# Tuning a nanobody against a putative helix-turn-helix domain protein

The target is a putative helix-turn-helix domain protein, and the binder is a nanobody (VHH). Residues are numbered sequentially along each chain, not by an antibody scheme.

Target sequence: MDMNNISPQSKRIRELRIELQLSQEDFAERLKLKRNTISLIENGKRNASNRTLKDICDAWSVSYDWLANGIGNMFCAKDTDKEFAQLIGKLSKTENELERELILKMFKLNKKYLALFNNMLDSLLEIEE

Starting nanobody: QVQLQESGGGLVQPGGSLRLSCAASGSISSFNSMGWYRQDPGKGRELVALIRSGQYPYYAGSVKGRFTISRDNAKNTVYLEMSSLKPEDTAVYYCNAFRWPDDDSYENFWGQGTQVTVSS

The starting design lays its CDR3 loop against a target helix bearing Glu15, Ile18 and Glu19, and reaches Gln21 just beyond it. CDR2 covers the target loop from Asn73 to Ala77, while its Arg52 forms salt bridges with Glu15 and Glu19.

All structures and effects on binding here come from computation, not experiment. Each step edits the template, meaning the best design so far. Edits always refer to the nanobody.

## The helix and its neighboring loops

Problem: Phe98 in CDR3 rests against the target's Ile18 and Glu19. What does F98Y do?

Solution: The variant is predicted to bind more weakly, and the model cannot place it reliably. The added hydroxyl may lack room, though there are no dependable contacts to confirm this.

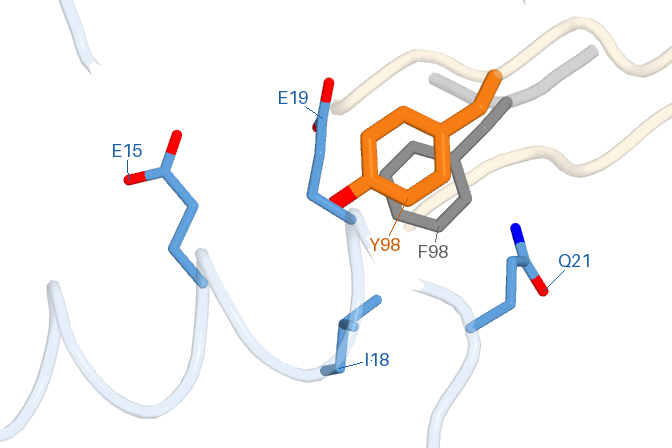
F98Y near target Ile18, Glu19 and Gln21, with the old side chain gray, the new one orange and target residues blue. Dashes in these pictures mark polar contacts in a single prediction; the text goes by what most predictions agree on, which may be fewer bonds.

Problem: Gln55 in CDR2 touches the target's Asn73 and hydrogen-bonds to the backbone of Met74. How does Q55P fare?

Solution: It is predicted to bind more weakly, with an uncertain pose. Proline has no side-chain amide and restricts the backbone, and either could matter.

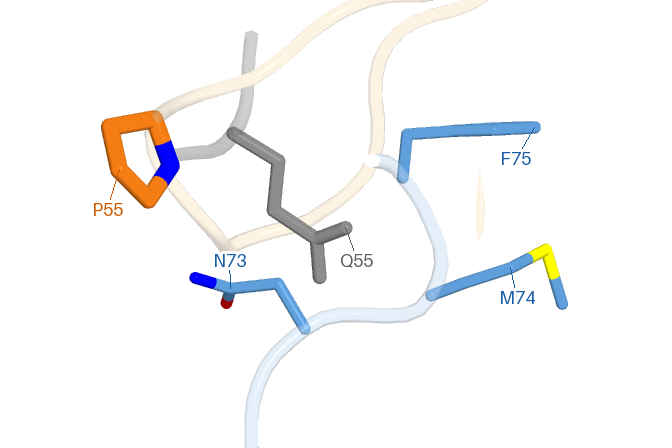
Q55P beside target Asn73, Met74 and Phe75.

Problem: Asn96 in CDR3 hydrogen-bonds to the target's Gln21. What follows from N96Q?

Solution: This design is predicted to bind far more weakly, and no trustworthy pose emerges. Glutamine carries the same amide one carbon farther out, so the site may be sensitive to length.

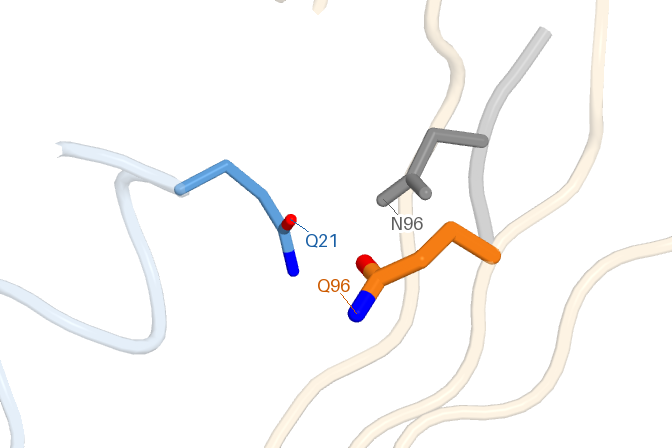
N96Q with target Gln21.

Problem: Asn32 in CDR1 only grazes the target's Glu19. What happens with N32R?

Solution: Predicted binding is about the same. Arg32 forms a salt bridge with Glu15, and the binder's Tyr56 meets Asn73. An exposed ion pair may barely repay the cost of shedding water and pinning a flexible side chain. The template stays unchanged.

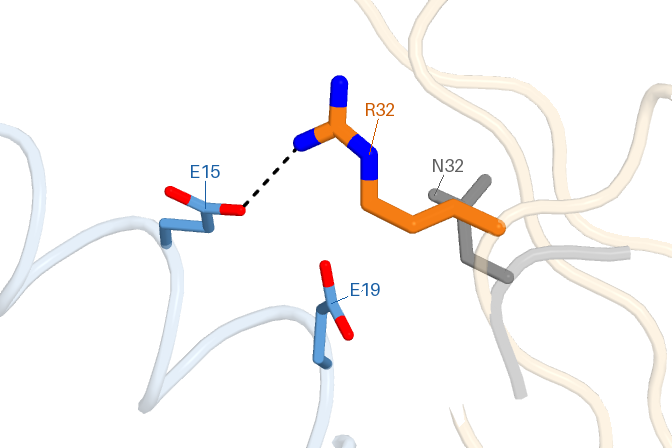
N32R near target Glu15 and Glu19.

Problem: In CDR3, Asn96 bonds to the target's Gln21 and Phe98 covers Ile18 and Glu19. What about N96H+F98H?

Solution: The pair is predicted to bind more weakly. His96 touches Gln21 without a hydrogen bond, and His98 bonds to Glu19 but leaves Ile18. The binder's Trp100 loses its hold on Glu19. These losses may outweigh the new contacts, but neither edit can be blamed alone.

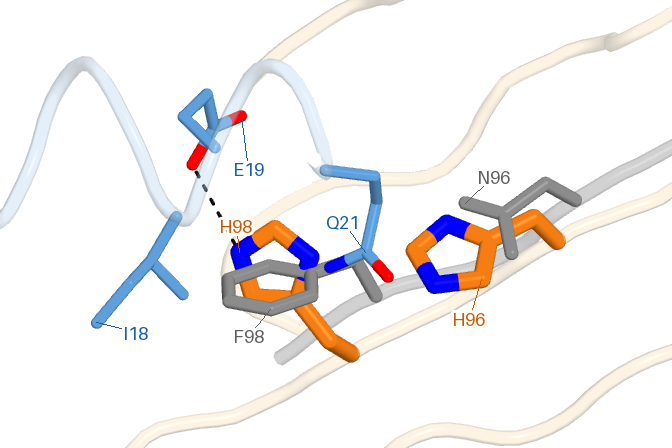
N96H+F98H facing target Ile18, Glu19 and Gln21.

## The CDR2 face and the CDR3 rim

Problem: Leu50 in CDR2 lies against the target's Phe75. What is the effect of L50K?

Solution: The nanobody is predicted to bind more weakly. The pose shifts, and Lys50 trades Phe75 for a salt bridge and a hydrogen bond to Glu19, the latter to its backbone. Nonpolar cover for the aromatic ring seems worth more than these polar contacts.

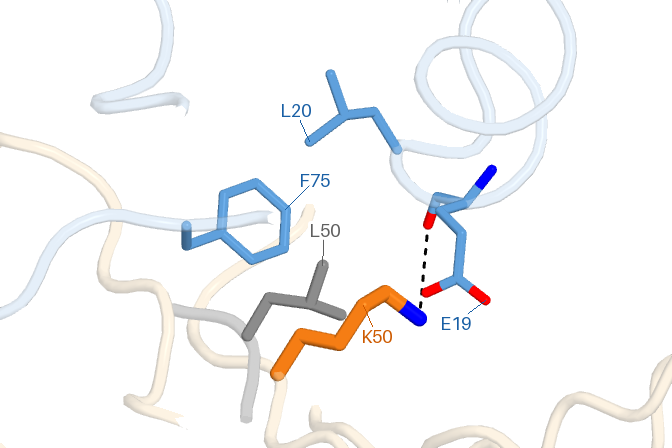
L50K among target Glu19, Leu20 and Phe75.

Problem: Asp103 in CDR3 has no lasting contact with the target. Does D103Q make a difference?

Solution: Predicted binding is essentially unchanged. Gln103 also stays clear of the target, which probably explains why removing the charge matters little. The edit is not kept.

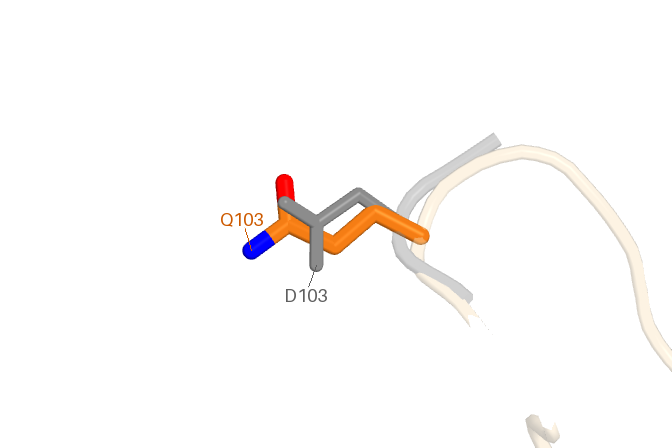
D103Q, with no target residue near enough to draw.

Problem: Tyr58 in CDR2 packs against the target's Trp60 and Phe75. How does Y58Q compare?

Solution: It is predicted to bind far more weakly, and its placement is unreliable. A narrow, polar glutamine probably cannot replace the broad surface that tyrosine offers these aromatic residues.

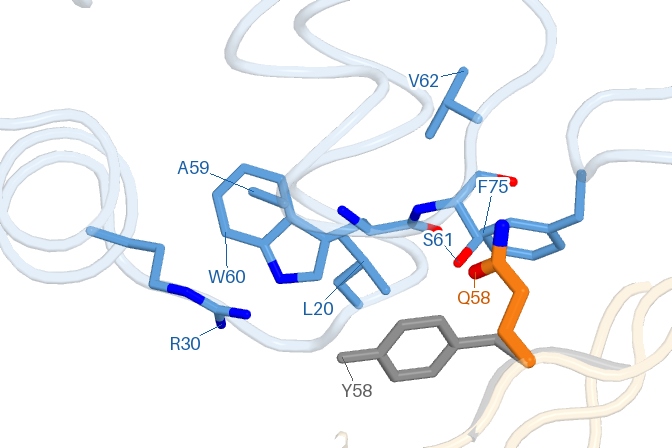
Y58Q, laid onto the earlier design's pose, near target Leu20, Trp60 and Phe75.

Problem: Gln55 in CDR2 meets the target's Asn73 and Met74, while Phe98 in CDR3 meets Ile18 and Glu19. What does Q55T+F98M bring?

Solution: Together the edits give a design predicted to bind far more weakly, without a dependable pose. Threonine shortens one side chain and methionine makes the other more flexible, but their effects cannot be separated.

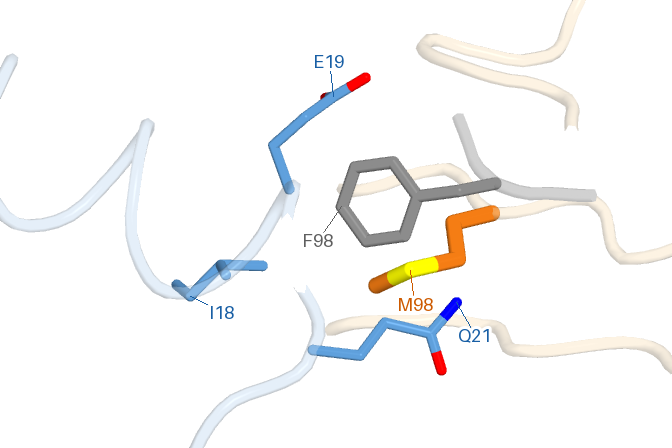
The F98M edit beside target Ile18, Glu19 and Gln21.

Problem: Tyr106 in CDR3 leans on the target's Ile18. What comes of Y106I?

Solution: Predicted binding holds roughly level. Ile106 still touches Ile18, suggesting that a ring is optional here. Elsewhere, the binder's Leu50 gains Glu19 and Asp103 reaches Met3, while Trp100 lets go of Glu19. The template keeps its tyrosine.

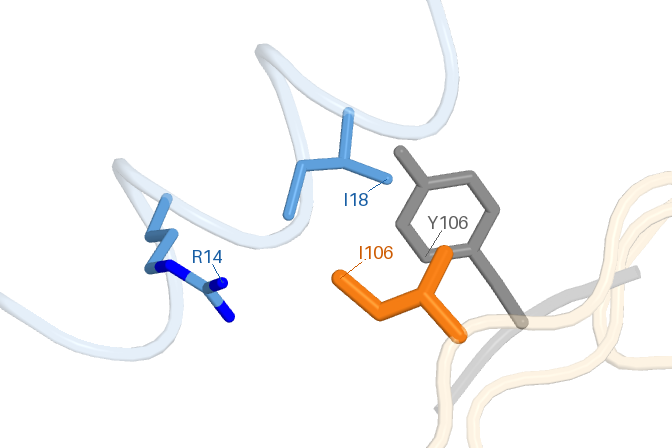
Y106I near target Arg14 and Ile18.

## Around target Glu19 and Gln21

Problem: Asn108 in CDR3 hydrogen-bonds to the target's Gln21. Where does N108E lead?

Solution: The variant is predicted to bind more weakly, and its pose is in doubt. Glutamate's extra length or negative charge may be awkward beside Gln21.

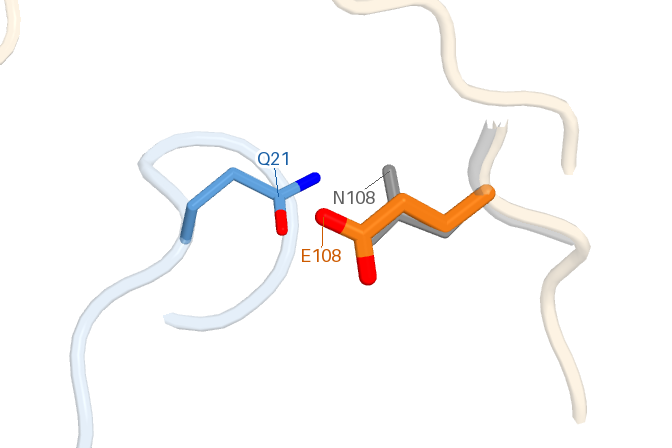
N108E, laid onto the earlier design's pose, with target Gln21.

Problem: Gln55 in CDR2 engages the target's Asn73 and Met74, and Phe98 in CDR3 lies over Ile18 and Glu19. How does Q55E+F98R perform?

Solution: Predicted binding is much the same, so neither edit is kept. Both new residues preserve the old contacts, and Arg98 adds a salt bridge to Glu19. The pose shifts, bringing the binder's Tyr37 and Leu50 to Glu19 but costing Trp100's packing there and Asn108's bond to Gln21. Gains and losses may cancel.

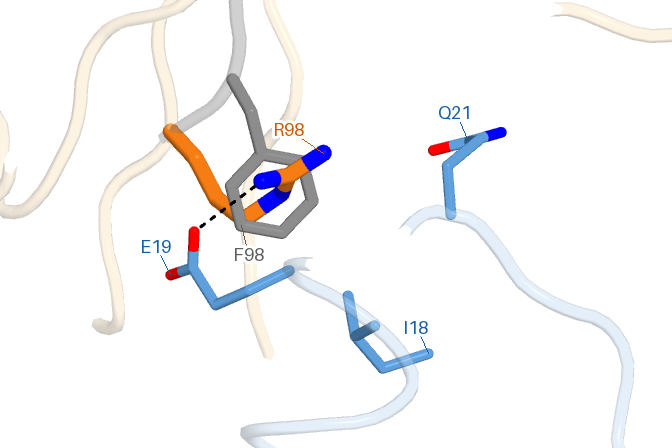
The F98R edit near target Ile18, Glu19 and Gln21.

Problem: Phe98 in CDR3 presents its ring to the target's Ile18 and Glu19. What does F98L change?

Solution: This design is predicted to bind more tightly and becomes the template. Leu98 keeps the same partners. The binder's Tyr37 gains a hydrogen bond to the Glu19 backbone, Leu50 touches Glu19, and Tyr56 reaches Asn73. A compact, branched side chain may let its neighbors settle closer while still covering Ile18.

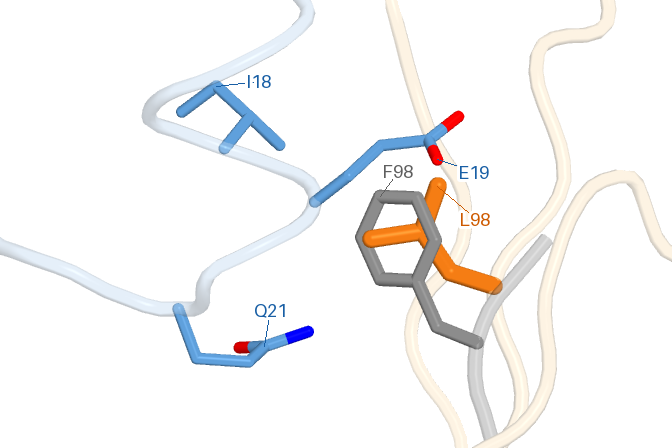
F98L against target Ile18, Glu19 and Gln21.

## The CDR2 turn and the CDR3 loop

Problem: Gln55 in CDR2 contacts the target's Asn73 and the Met74 backbone. What is the result of Q55N?

Solution: The edited nanobody is predicted to bind more weakly. Yet Asn55 keeps those contacts and adds a hydrogen bond to the Phe75 backbone, so the contacts do not explain the loss.

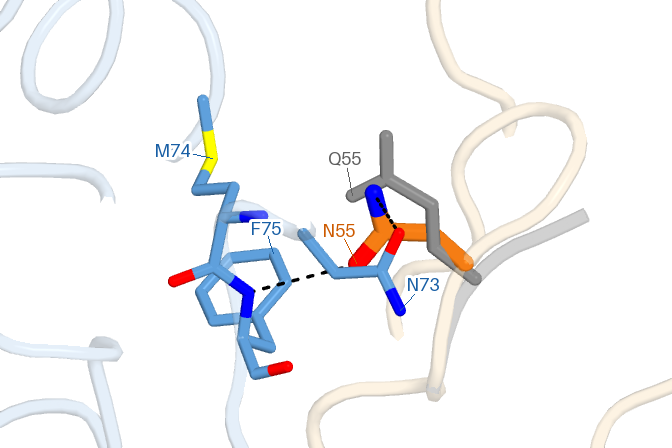
Q55N beside target Asn73, Met74 and Phe75.

Problem: Trp100 in CDR3 spans the target's Glu15, Ile18 and Glu19, and hydrogen-bonds to Glu19. What happens with W100R?

Solution: It is predicted to bind more weakly. Arg100 gives up those contacts and sits near the target's Arg14, a like charge. The binder's Asp104 loses its backbone bond to Arg14, and Trp110 leaves Gln21. Lost packing and repulsion probably both contribute.

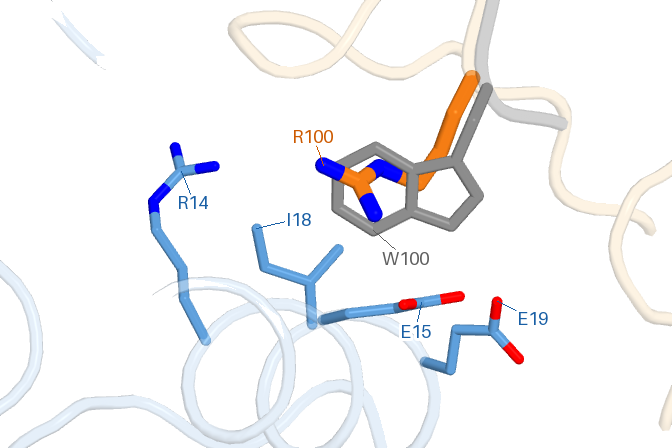
W100R among target Arg14, Glu15, Ile18 and Glu19.

Problem: Pro101 in CDR3 makes no persistent contact with the target. Does P101L matter?

Solution: The variant is predicted to bind more tightly, and Leu101 joins Leu98 in the template. It makes no steady contact either, so the interface offers no direct explanation. Removing proline may free the backbone next to Trp100.

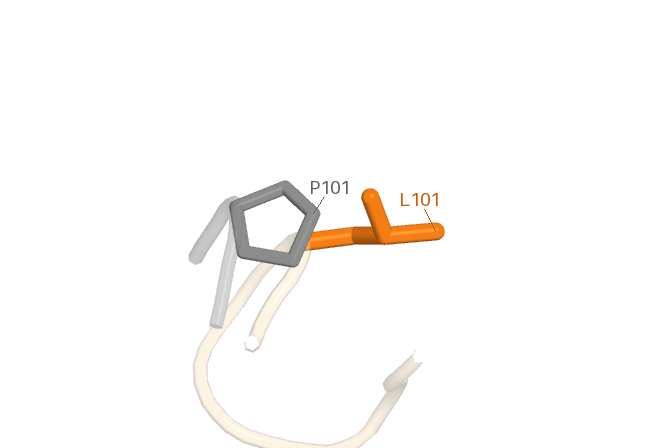
P101L, with no target residue within drawing range.

Problem: Gln55 in CDR2 sits against the target's Asn73 and bonds to the Met74 backbone. How does Q55W turn out?

Solution: With tryptophan, the design is predicted to bind more weakly. Trp55 touches Asn73 but loses the hydrogen bond. Taken with the other variants here, this suggests a preference for a slender polar side chain of glutamine's length.

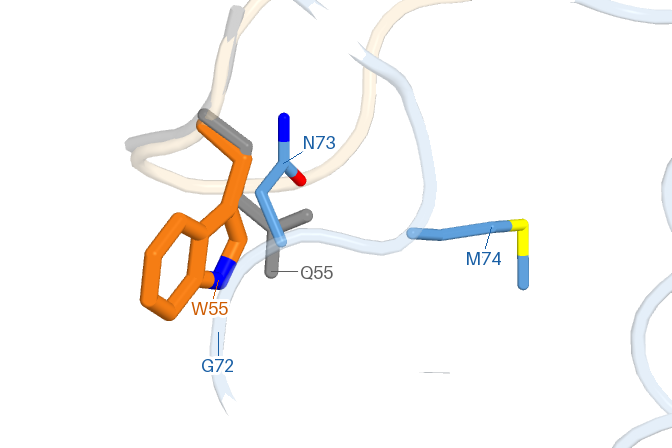
Q55W near target Gly72, Asn73 and Met74.

Problem: Tyr56 in CDR2 now lies along the target's Cys76, Ala77 and Lys78, and Asn108 in CDR3 bonds to Gln21. What does Y56M+N108T do?

Solution: The pair is predicted to bind more tightly and is carried forward. Met56 packs against Lys78 and forms a backbone-to-backbone hydrogen bond with Cys76, as the binder's Gly54 does with Lys78. Gln55 moves its bond from Met74 to Phe75. Thr108 only brushes Gln21, while Tyr37 loses its bond to Glu19 and Arg52 its bridge to Glu15. Backbone pairing may drive the gain, but neither edit was tested alone.

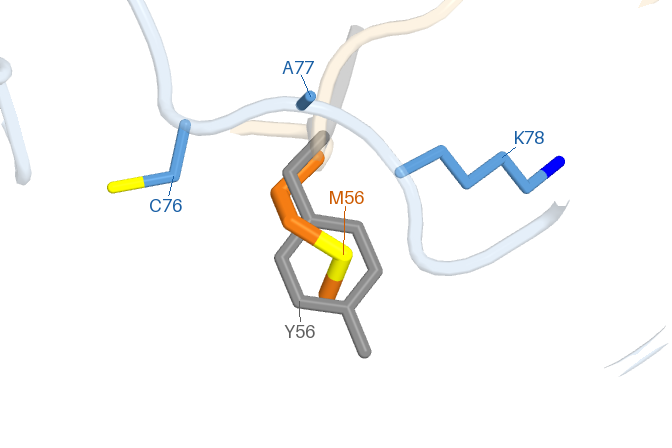
The Y56M edit along target Cys76, Ala77 and Lys78, with the old binder laid onto the new pose.

## The assembled interface

The best design carries Y56M+F98L+P101L+N108T. It is predicted to bind far more tightly than the starting nanobody, and its interface is modelled with confidence.

Its sequence: QVQLQESGGGLVQPGGSLRLSCAASGSISSFNSMGWYRQDPGKGRELVALIRSGQMPYYAGSVKGRFTISRDNAKNTVYLEMSSLKPEDTAVYYCNALRWLDDDSYETFWGQGTQVTVSS

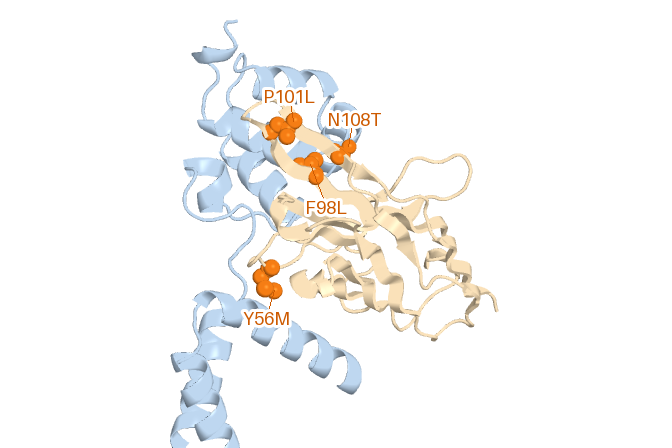
The whole final complex, with the target pale blue, the binder pale orange and side chains that differ from the start as orange spheres.

## What this target wants

On the target helix, the predictions favor nonpolar cover for Ile18 and Glu19, with a compact leucine at binder position 98 and a broad tryptophan at 100. Position 106 accepts tyrosine or isoleucine, and leucine is preferred to proline at 101. The binder's Ser33, Arg52 and Trp100 supply polar partners for Glu19, while framework Tyr37 and Leu47 meet Leu20.

On the other patch, they favor the binder's Leu50 against Phe75, an aromatic Tyr58 against Trp60 and Phe75, and Gln55 reaching the target backbone. The best design pairs CDR2's backbone with Cys76 and Lys78, with Met56 and Thr108 supported only as a combination. Near the target's Gln21, short polar residues at 96 and 108 are favored.

The predictions argue against lengthening Asn96, placing glutamate at 108 or tyrosine at 98, and shortening or bulking up Gln55. They also discourage trading the packing at 50, 58 or 100 for polar or charged groups. The target's glutamates invite extra salt bridges, but no variant that added one is predicted to bind more tightly.